# Antibody edits against a ChsH2 C-terminal OB-fold domain-containing protein

The target was a ChsH2 C-terminal OB-fold domain-containing protein from Chloroflexota.

Target sequence: MTIKKIVSVDPSRFKLNEVNPDEFKLIGYTCNECDIFIFGPATNCQKCTNADVTPVDFSGDATLHSYTLIKVAPAGWIGATPYILAEAELSEGPHVLAEIIGVDFDDLSVGIPLKIAYVIHDSDKVATAVYKWQVSK

Starting antibody Fv, with VH and VL each numbered sequentially: VH: QVQLQQSGGGSVKPGGSLKLSCSASGFDVKDYYFSWVRQTPEKRLEWVASMDQSGTTYYPDTVKGRFTISRDTVKNIVYLQMSSLRSEDTAMYYCVRSSTNGVYWGQGTTVTVSS VL: DVLLTQTPLSLPVSLGEQASISCRSSQSLLDSDGDNWLEWYLQKPGQSPKLLIYKASNRVSGVPDRFSGSGSGTDFTLKISRVEAEDLGIYYCFQNEHRPYTFGGGTKLEIK

Modelled complex:
């Protein structure tokens, strides 16, 4: 049984690798002047405004910064309700908002370690990889 | 080179349990879509489990709640845990690795459920 | 559940003849991109099934061009232009457009 080609939900923030799926990575830029990191697309550094930015792959390691339980989903939500929306601070600095999966809301606390994960949403057209947070340990 | 080596089959009485193993070499199991497909003594083929690359699992109603596909990404093994086995579960079980333009099948392992 | 009906159940042929196997689906296997999620497998005695054709008409690398698949929606055909001894065995169609994924009942290709 063959499968559909997998595409990223957002190629500017979540890079896939068709040869090695281990290389699904959150991506962004680093500033060559001040060495801060920027999640997602950037033309200039958000701190020093310099345009000298270089693409970078993030580790996917983070800590839970804030979270909330969404009981009534917005229009277009495909997943189950309730779901947990998490703000995670990457080890490189930027904050990334995504669903956290595989854990009960009452077991969460600010500062726990997270690792980037993904799920596959099947659609009529393509299989879409969507990045999510998981508790690391 | 891609290889799938299966083990863990055997004979069991109704209501029993077995865990099948599919040891992979030449690639990492975490990176691929896997399925279990069984072939009855009458040569009918039946899909019984899948796991996508993200680890999400899928089952037909005939085995849902009784069978569990899982993986150990350190040992590079895909498993099928079978519980509450019935005589109609008697079959040759194949592990299957999928891609967009091809598939690899293990050699199969026999499960016999009889009193 | 999608029922795949294969005809004939048994197909005796002489070597060098053309063979034709039909697979009919109870539901359309055509997705919104225009792909038909129908596959053909050959299982030789004592072997695992092998994929011959995917998406109704695409040959897997290494499959001889005497094998061709055709059809769309609910009606599909596998043709073998000149049957060779290595082509003998059981042919299965398979669909993976609709869960649960299902196989046809098989067609045994055998020497007349």

All structures and outcomes below were predicted, and none rests on a measurement.

## VH T100L + VL R99T

VH Thr100 in CDR-H3 lay against target Lys5, and VL Arg99 in CDR-L3 formed a salt bridge with target Asp122. With leucine and threonine in their respective places, the mutant scored below the starting design, which remained the parent. It had no reliable pose, so the cost of removing a hydroxyl could not be separated from that of removing a charge.

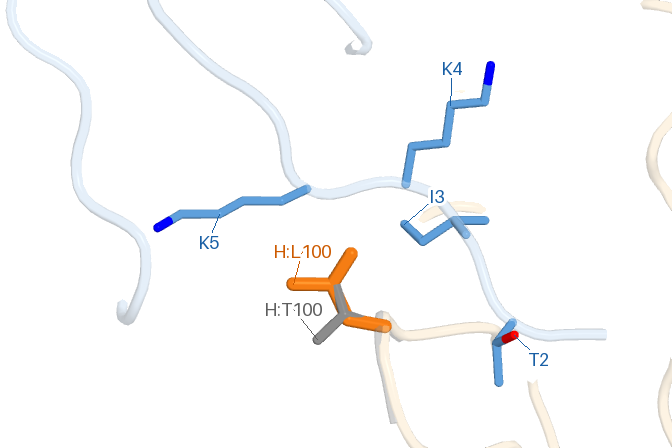
VH T100L overlaid on the parent's pose near target Lys4 and Lys5, with the old side chain gray, the new one orange and target residues blue. Only one of the repeated predictions is pictured each time, with dashes for its possible hydrogen bonds; the text follows the consensus of the predictions, so the two can differ.

## VH D28T + K30N + D31Y

Three CDR-H1 residues changed together. Asp28 had no lasting contact, Lys30 grazed target Asp22, and Asp31 rested against that same acidic residue. Predicted affinity increased, and the mutant became the parent.

VH Tyr31 packed against target Pro21, Asp22, Phe24 and Tyr118, while the backbone of VH Thr28 hydrogen-bonded to target Asp22. VH Asn30 made no steady contact. Elsewhere, VH Tyr32 gained contact with target Pro21, and CDR-H2 lost some packing along target residues 118 to 120. The edits probably relieved repulsion between carboxylates and supplied a ring to a largely hydrophobic patch, although their shares were not separated.

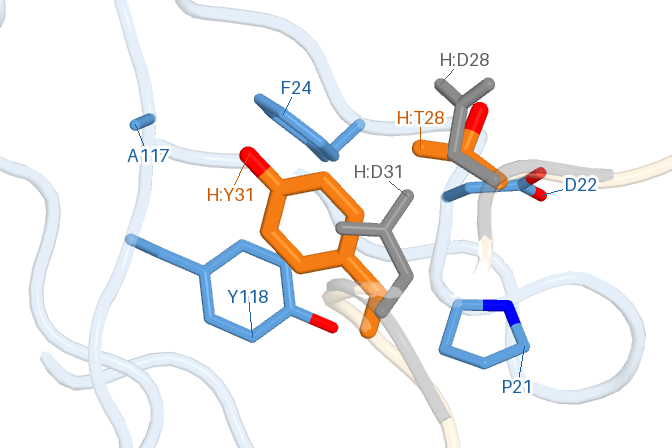
VH D31Y + D28T near target Pro21, Asp22, Phe24 and Tyr118, with the earlier binder overlaid on the mutant's pose.

## VH Y31I

Isoleucine replaced VH Tyr31, which had spanned target Pro21, Asp22, Phe24 and Tyr118. The mutant scored far below the parent and was dropped. Its placement on the target was uncertain. Hydrophobicity alone was apparently insufficient, perhaps because a short, branched side chain could not cover the same surface as a flat ring.

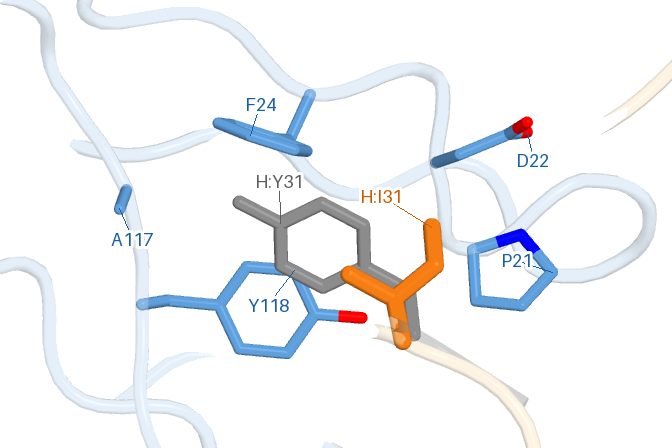
VH Y31I overlaid on the parent's pose near target Pro21, Phe24 and Tyr118.

## VH Y31F

This edit removed only the hydroxyl from the ring lying on that patch. Predicted affinity decreased, so tyrosine stayed. VH Phe31 still met target Asp22, Phe24 and Tyr118 but no longer Pro21, and VH Thr28 lost its backbone hydrogen bond. The ring seemed to provide much of the fit, with the hydroxyl possibly helping to seat it, though no hydrogen bond was seen for that group in the parent.

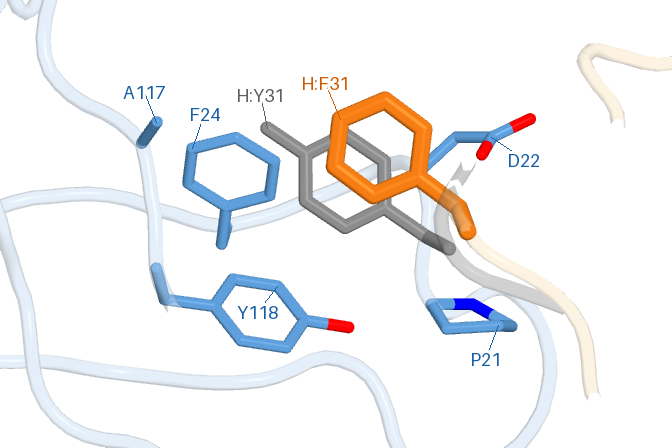
VH Y31F beside target Pro21, Asp22, Phe24 and Tyr118.

## VH Y31K

The same tyrosine, with its contacts to the target's loop and strands, was next exchanged for lysine. A large decrease in predicted affinity followed, and the parent was kept. VH Lys31 touched only target Pro21, while VH Thr28 lost its hydrogen bond to target Asp22 and VH Tyr32 its packing there. A new salt bridge between VL Asp31 and target Lys4 did not compensate. Despite the nearby acid, the site appeared to favor aromatic surface over positive charge.

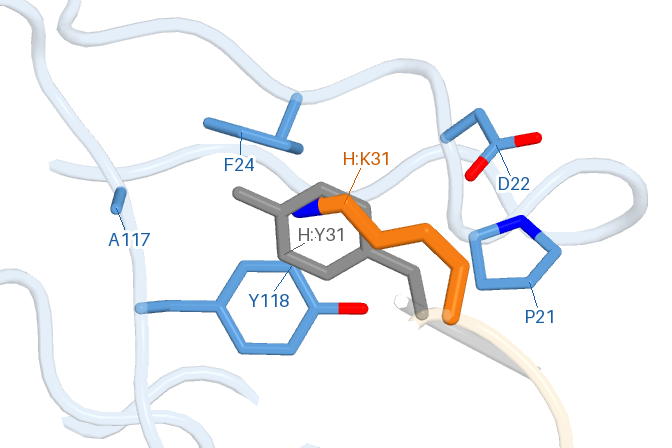
VH Y31K with target Pro21, Asp22, Phe24 and Tyr118.

## VH Y32A + S99G

Both edits shortened side chains. VH Tyr32 in CDR-H1 had covered target Pro21 and Asp22, and VH Ser99 in CDR-H3 had shared a backbone hydrogen bond with target Ile3. The pair scored below the parent and was set aside.

VH Gly99 kept the bond, but Ala32 made no steady contact and Thr28 lost its backbone bond, although VH Ser54 gained one to the backbone of target Ile120. Lost ring packing was a plausible cause, as was added flexibility from glycine.

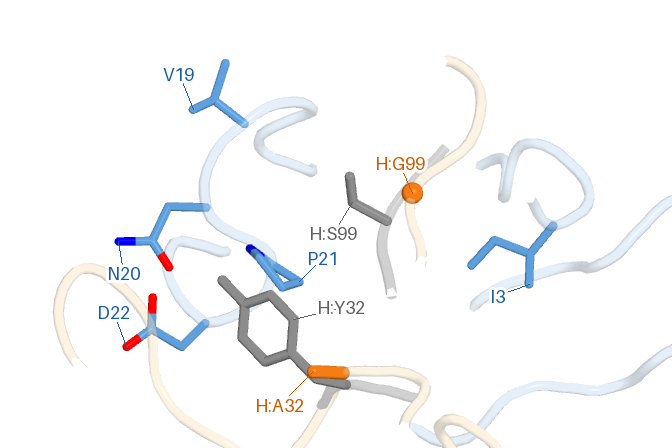
VH Y32A + S99G near target Ile3, Pro21 and Asp22.

## VH S54K + VL D33T

VH Ser54 in CDR-H2 only brushed target Ile120, as VL Asp33 in CDR-L1 did target Lys125. Changing them to lysine and threonine decreased predicted affinity, leaving the parent in place. Yet VH Lys54 packed against target Ile120 and formed a salt bridge with Asp122, and VL Thr33 rested on target Lys125. These added contacts did not explain the result.

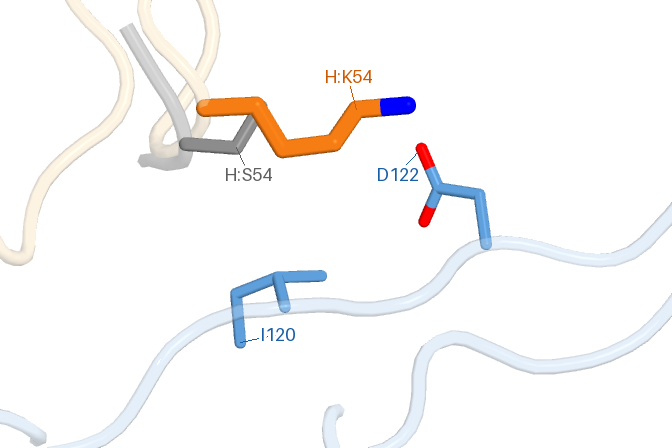
VH S54K beside target Ile120 and Asp122.

## VH F27A + N101Y

VH Phe27 in CDR-H1 had only marginal contact with target Asp22, and VH Asn101 in CDR-H3 scarcely reached target Thr2. This mutant scored above the parent, and both edits were carried forward. VH Ala27 remained marginal, whereas VH Tyr101 lay against target Glu18. The larger side chain may have widened the interface, but an effect of alanine on the shape of CDR-H1 could not be excluded.

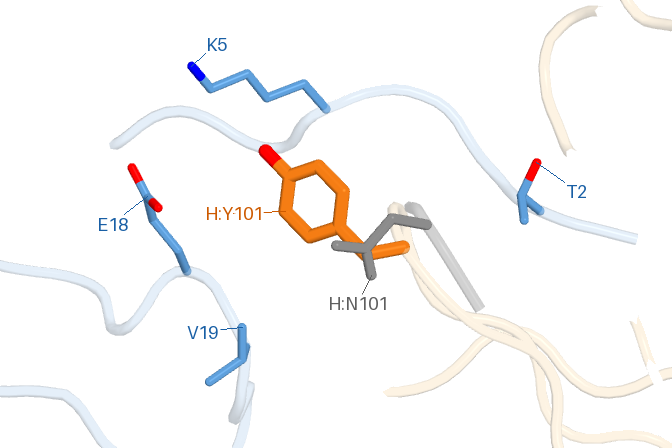
VH N101Y among target Thr2, Lys5, Glu18 and Val19.

## VH Y32V + Y101D

Two tyrosines were replaced: VH Tyr32, which packed against target Pro21 and Asp22 and hydrogen-bonded to the latter, and VH Tyr101, which touched target Glu18. Predicted affinity decreased, and neither edit was retained.

VH Val32 reached only target Pro21, and VH Asp101 had no stable contact, perhaps being repelled by the glutamate. VH Thr28 and Ser99 also lost their hydrogen bonds. New CDR-H2 contacts with target Ile6, Val119 and Ile120 evidently did not offset these losses.

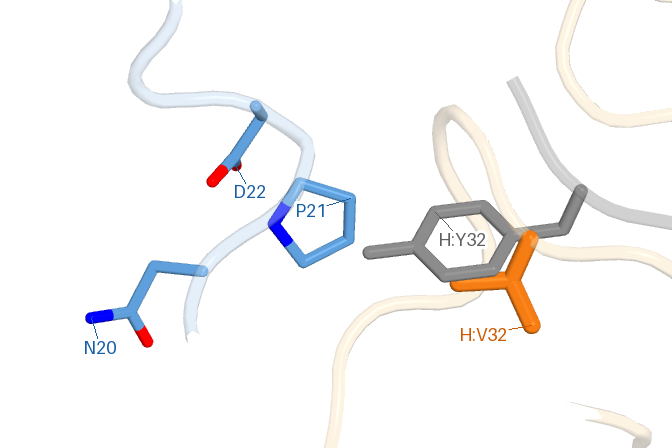
VH Y32V near target Asn20, Pro21 and Asp22.

## VH S98Y

VH Ser98 in CDR-H3 hydrogen-bonded to the backbone of target Met1. With tyrosine there, the design scored far below the parent and was discarded. No dependable pose emerged. Because residues from both VH and VL surrounded the target's N-terminus, there was probably little room for a ring.

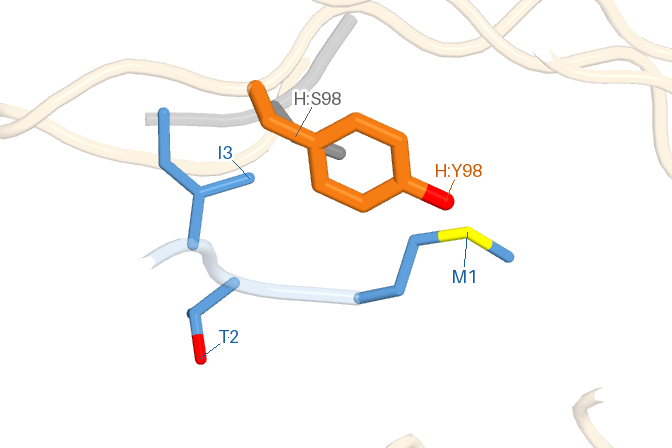
VH S98Y overlaid on the parent's pose near target Met1, Thr2 and Ile3.

## VH T28K + Y31M

Lysine replaced VH Thr28, which bonded to target Asp22 through both backbone and side chain, and methionine replaced VH Tyr31 on the patch around target Phe24. Predicted affinity decreased sharply, and the parent stood. The complex could not be modelled with confidence. Losing the ring would fit the earlier results at position 31, though the lysine may also have contributed.

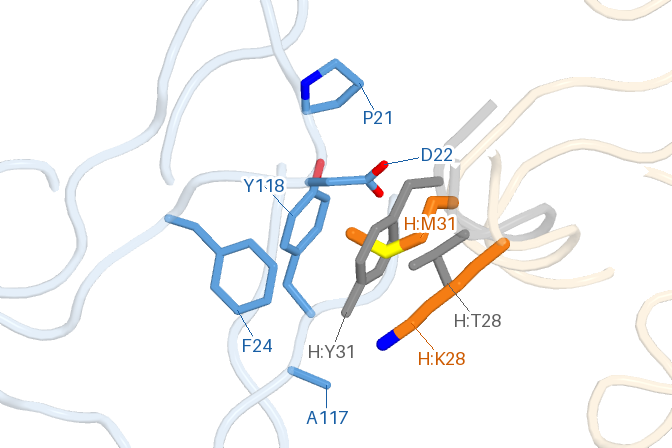
VH T28K + Y31M with target Pro21, Asp22, Phe24 and Tyr118.

## VH Y31Q + S98N + T100V

These edits altered VH Tyr31 on the aromatic patch, VH Ser98 at target Met1, and VH Thr100, which bonded to the backbone of target Lys4 and touched Lys5. Scoring far below the parent, the mutant went no further. Its pose was unresolved. Each edit changed a group that made contact, so none could be singled out.

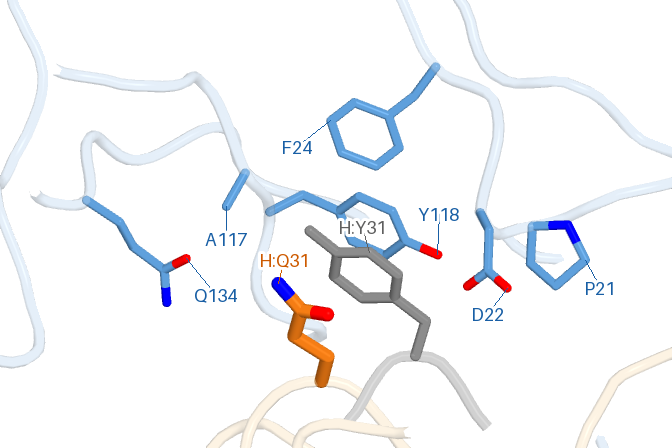
VH Y31Q near target Pro21, Asp22, Phe24 and Tyr118.

## VH Y32V + S98R

VH Tyr32 had engaged target Pro21 and Asp22, and VH Ser98 the backbone of target Met1. Substituting valine and arginine greatly decreased predicted affinity, and the parent was retained.

VH Arg98 pressed against target Met1 and Ile3 without the serine's hydrogen bond, and VH Val32 hardly reached target Pro21. VH Ser35 lost target Met1, while VH Tyr31 exchanged target Asp22 and Phe24 for Ile120 and a bond to the Tyr118 backbone. The pattern suggested a shifted interface, possibly from crowding at one site and lost support at the other.

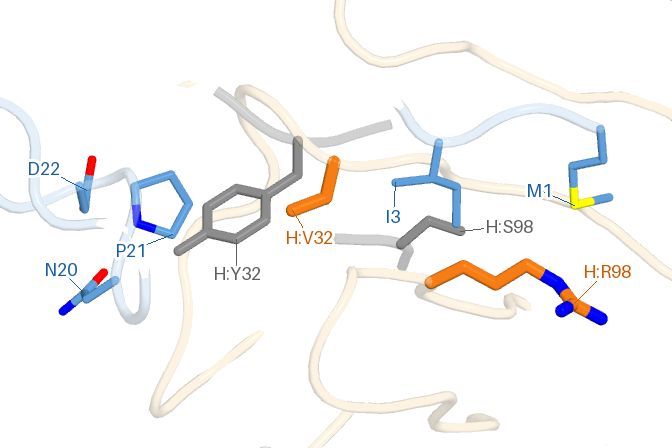
VH Y32V + S98R beside target Met1, Ile3, Pro21 and Asp22.

## VH T28V

Valine put a methyl group in place of the hydroxyl of VH Thr28, whose side chain and backbone both bonded to target Asp22. The mutant scored below the parent, so threonine stayed. VH Val28 kept the backbone bond and packed against the aspartate, but the side-chain bond was gone. Since the two residues are similar in shape, that bond probably accounted for the difference.

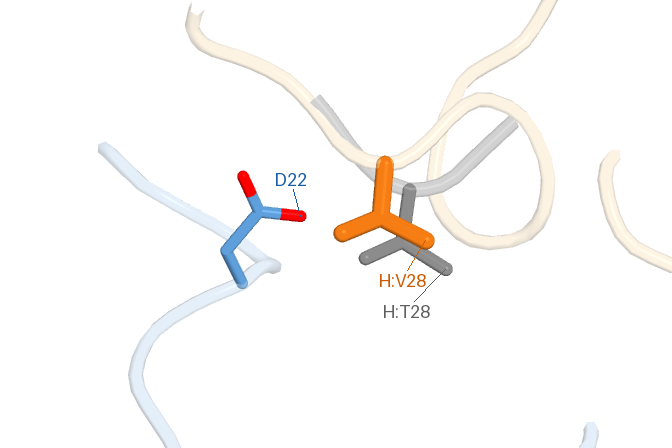
VH T28V next to target Asp22.

## VH Y31D + Y33W

VH Tyr31, on the patch around target Phe24, reverted to aspartate, while VH Tyr33, a CDR-H1 residue resting on target Ile3, became tryptophan. There was a steep decrease in predicted affinity, and the pair was not adopted. No trustworthy pose was obtained. Removing a ring and restoring a negative charge beside target Asp22 offered a likely explanation, but this mutant alone could not separate the edits.

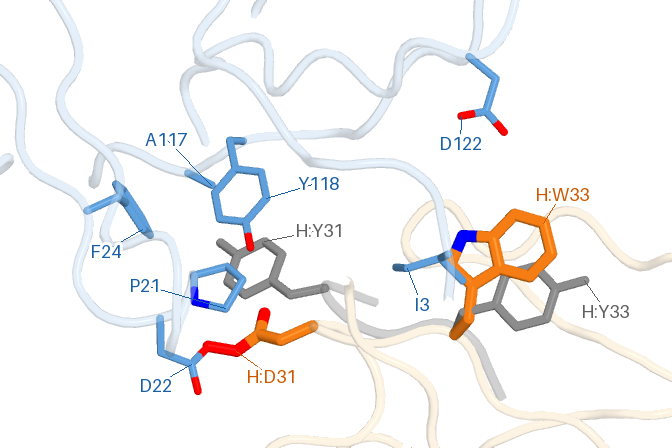
VH Y31D + Y33W with target Ile3, Asp22, Phe24 and Tyr118.

## VH Y33L + S35P + Y101F

VH Tyr33, Ser35 and Tyr101 touched target Ile3, Met1 and Glu18, respectively. The triple mutant scored below the parent and was dropped. All three contacts persisted, and VH Phe101 also reached target Val19, so the contacts gave no clear reason. Leucine may have offered less surface, or proline may have strained the backbone at the end of CDR-H1.

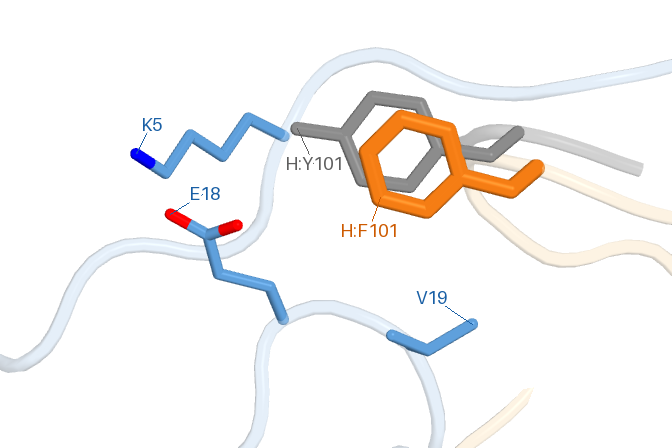
VH Y101F near target Lys5, Glu18 and Val19.

## VH Y33W

VH Tyr33, which lay against target Ile3, was changed to tryptophan alone. Predicted affinity increased, and the edit was kept. VH Trp33 had the same partner, so any gain in packing presumably came from the broader indole covering the isoleucine more fully. This result also pointed to Y31D as the damaging edit in the earlier pair.

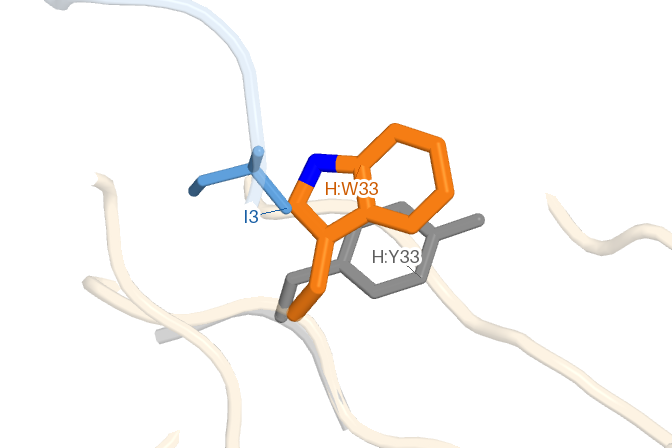
VH Y33W beside target Ile3.

## VH F27A + D28T + K30N + D31Y + Y33W + N101Y

The best design overall combined these edits with an unchanged VL. It scored far above the starting design, and its interface was predicted with confidence.

Final sequence: VH: QVQLQQSGGGSVKPGGSLKLSCSASGATVNYYWFSWVRQTPEKRLEWVASMDQSGTTYYPDTVKGRFTISRDTVKNIVYLQMSSLRSEDTAMYYCVRSSTYGVYWGQGTTVTVSS VL: DVLLTQTPLSLPVSLGEQASISCRSSQSLLDSDGDNWLEWYLQKPGQSPKLLIYKASNRVSGVPDRFSGSGSGTDFTLKISRVEAEDLGIYYCFQNEHRPYTFGGGTKLEIK

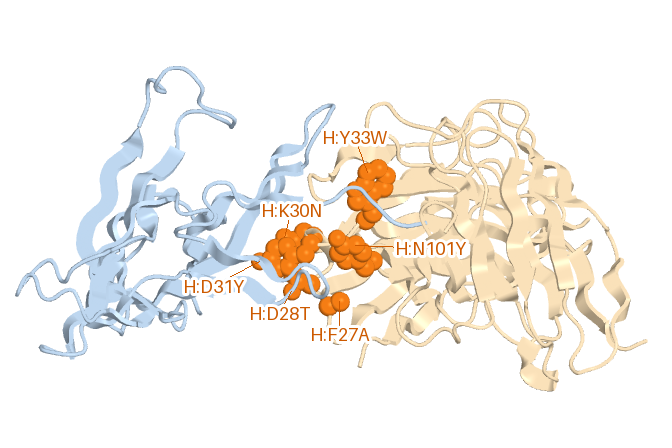
The whole final complex, with the target pale blue, the binder pale orange and side chains that differ from the start as orange spheres.

The predictions favored a binder that enclosed the target's N-terminus. VH Ser35, Trp47 and Val103 and VL Phe94 packed around target Met1, while VH Ser98 and VL Glu39, Tyr41 and Asn96 hydrogen-bonded to the backbone of target Met1 or Thr2. VH Ser99 and Thr100 continued the bonding along target Ile3 and Lys4. Most of these positions were never varied, but the results supported a small serine at VH 98 and a large aromatic residue at VH 33.

At the patch formed by target Pro21, Asp22, Phe24 and Tyr118, the predictions favored tyrosine at VH 31, with phenylalanine the least costly substitute, and a hydroxyl donor at VH 28. Tyrosines at VH 32 and, facing target Glu18, at VH 101 were also favored, though only on the evidence of combined edits.

For predicted affinity, the changes to avoid were nonaromatic residues at VH 31, bulk at VH 98 and, less certainly, acidic side chains facing target Asp22 or Glu18. Extra CDR-H2 contacts near target Ile120 and Asp122 appeared in several mutants that scored below their parents and were no sign of a better design.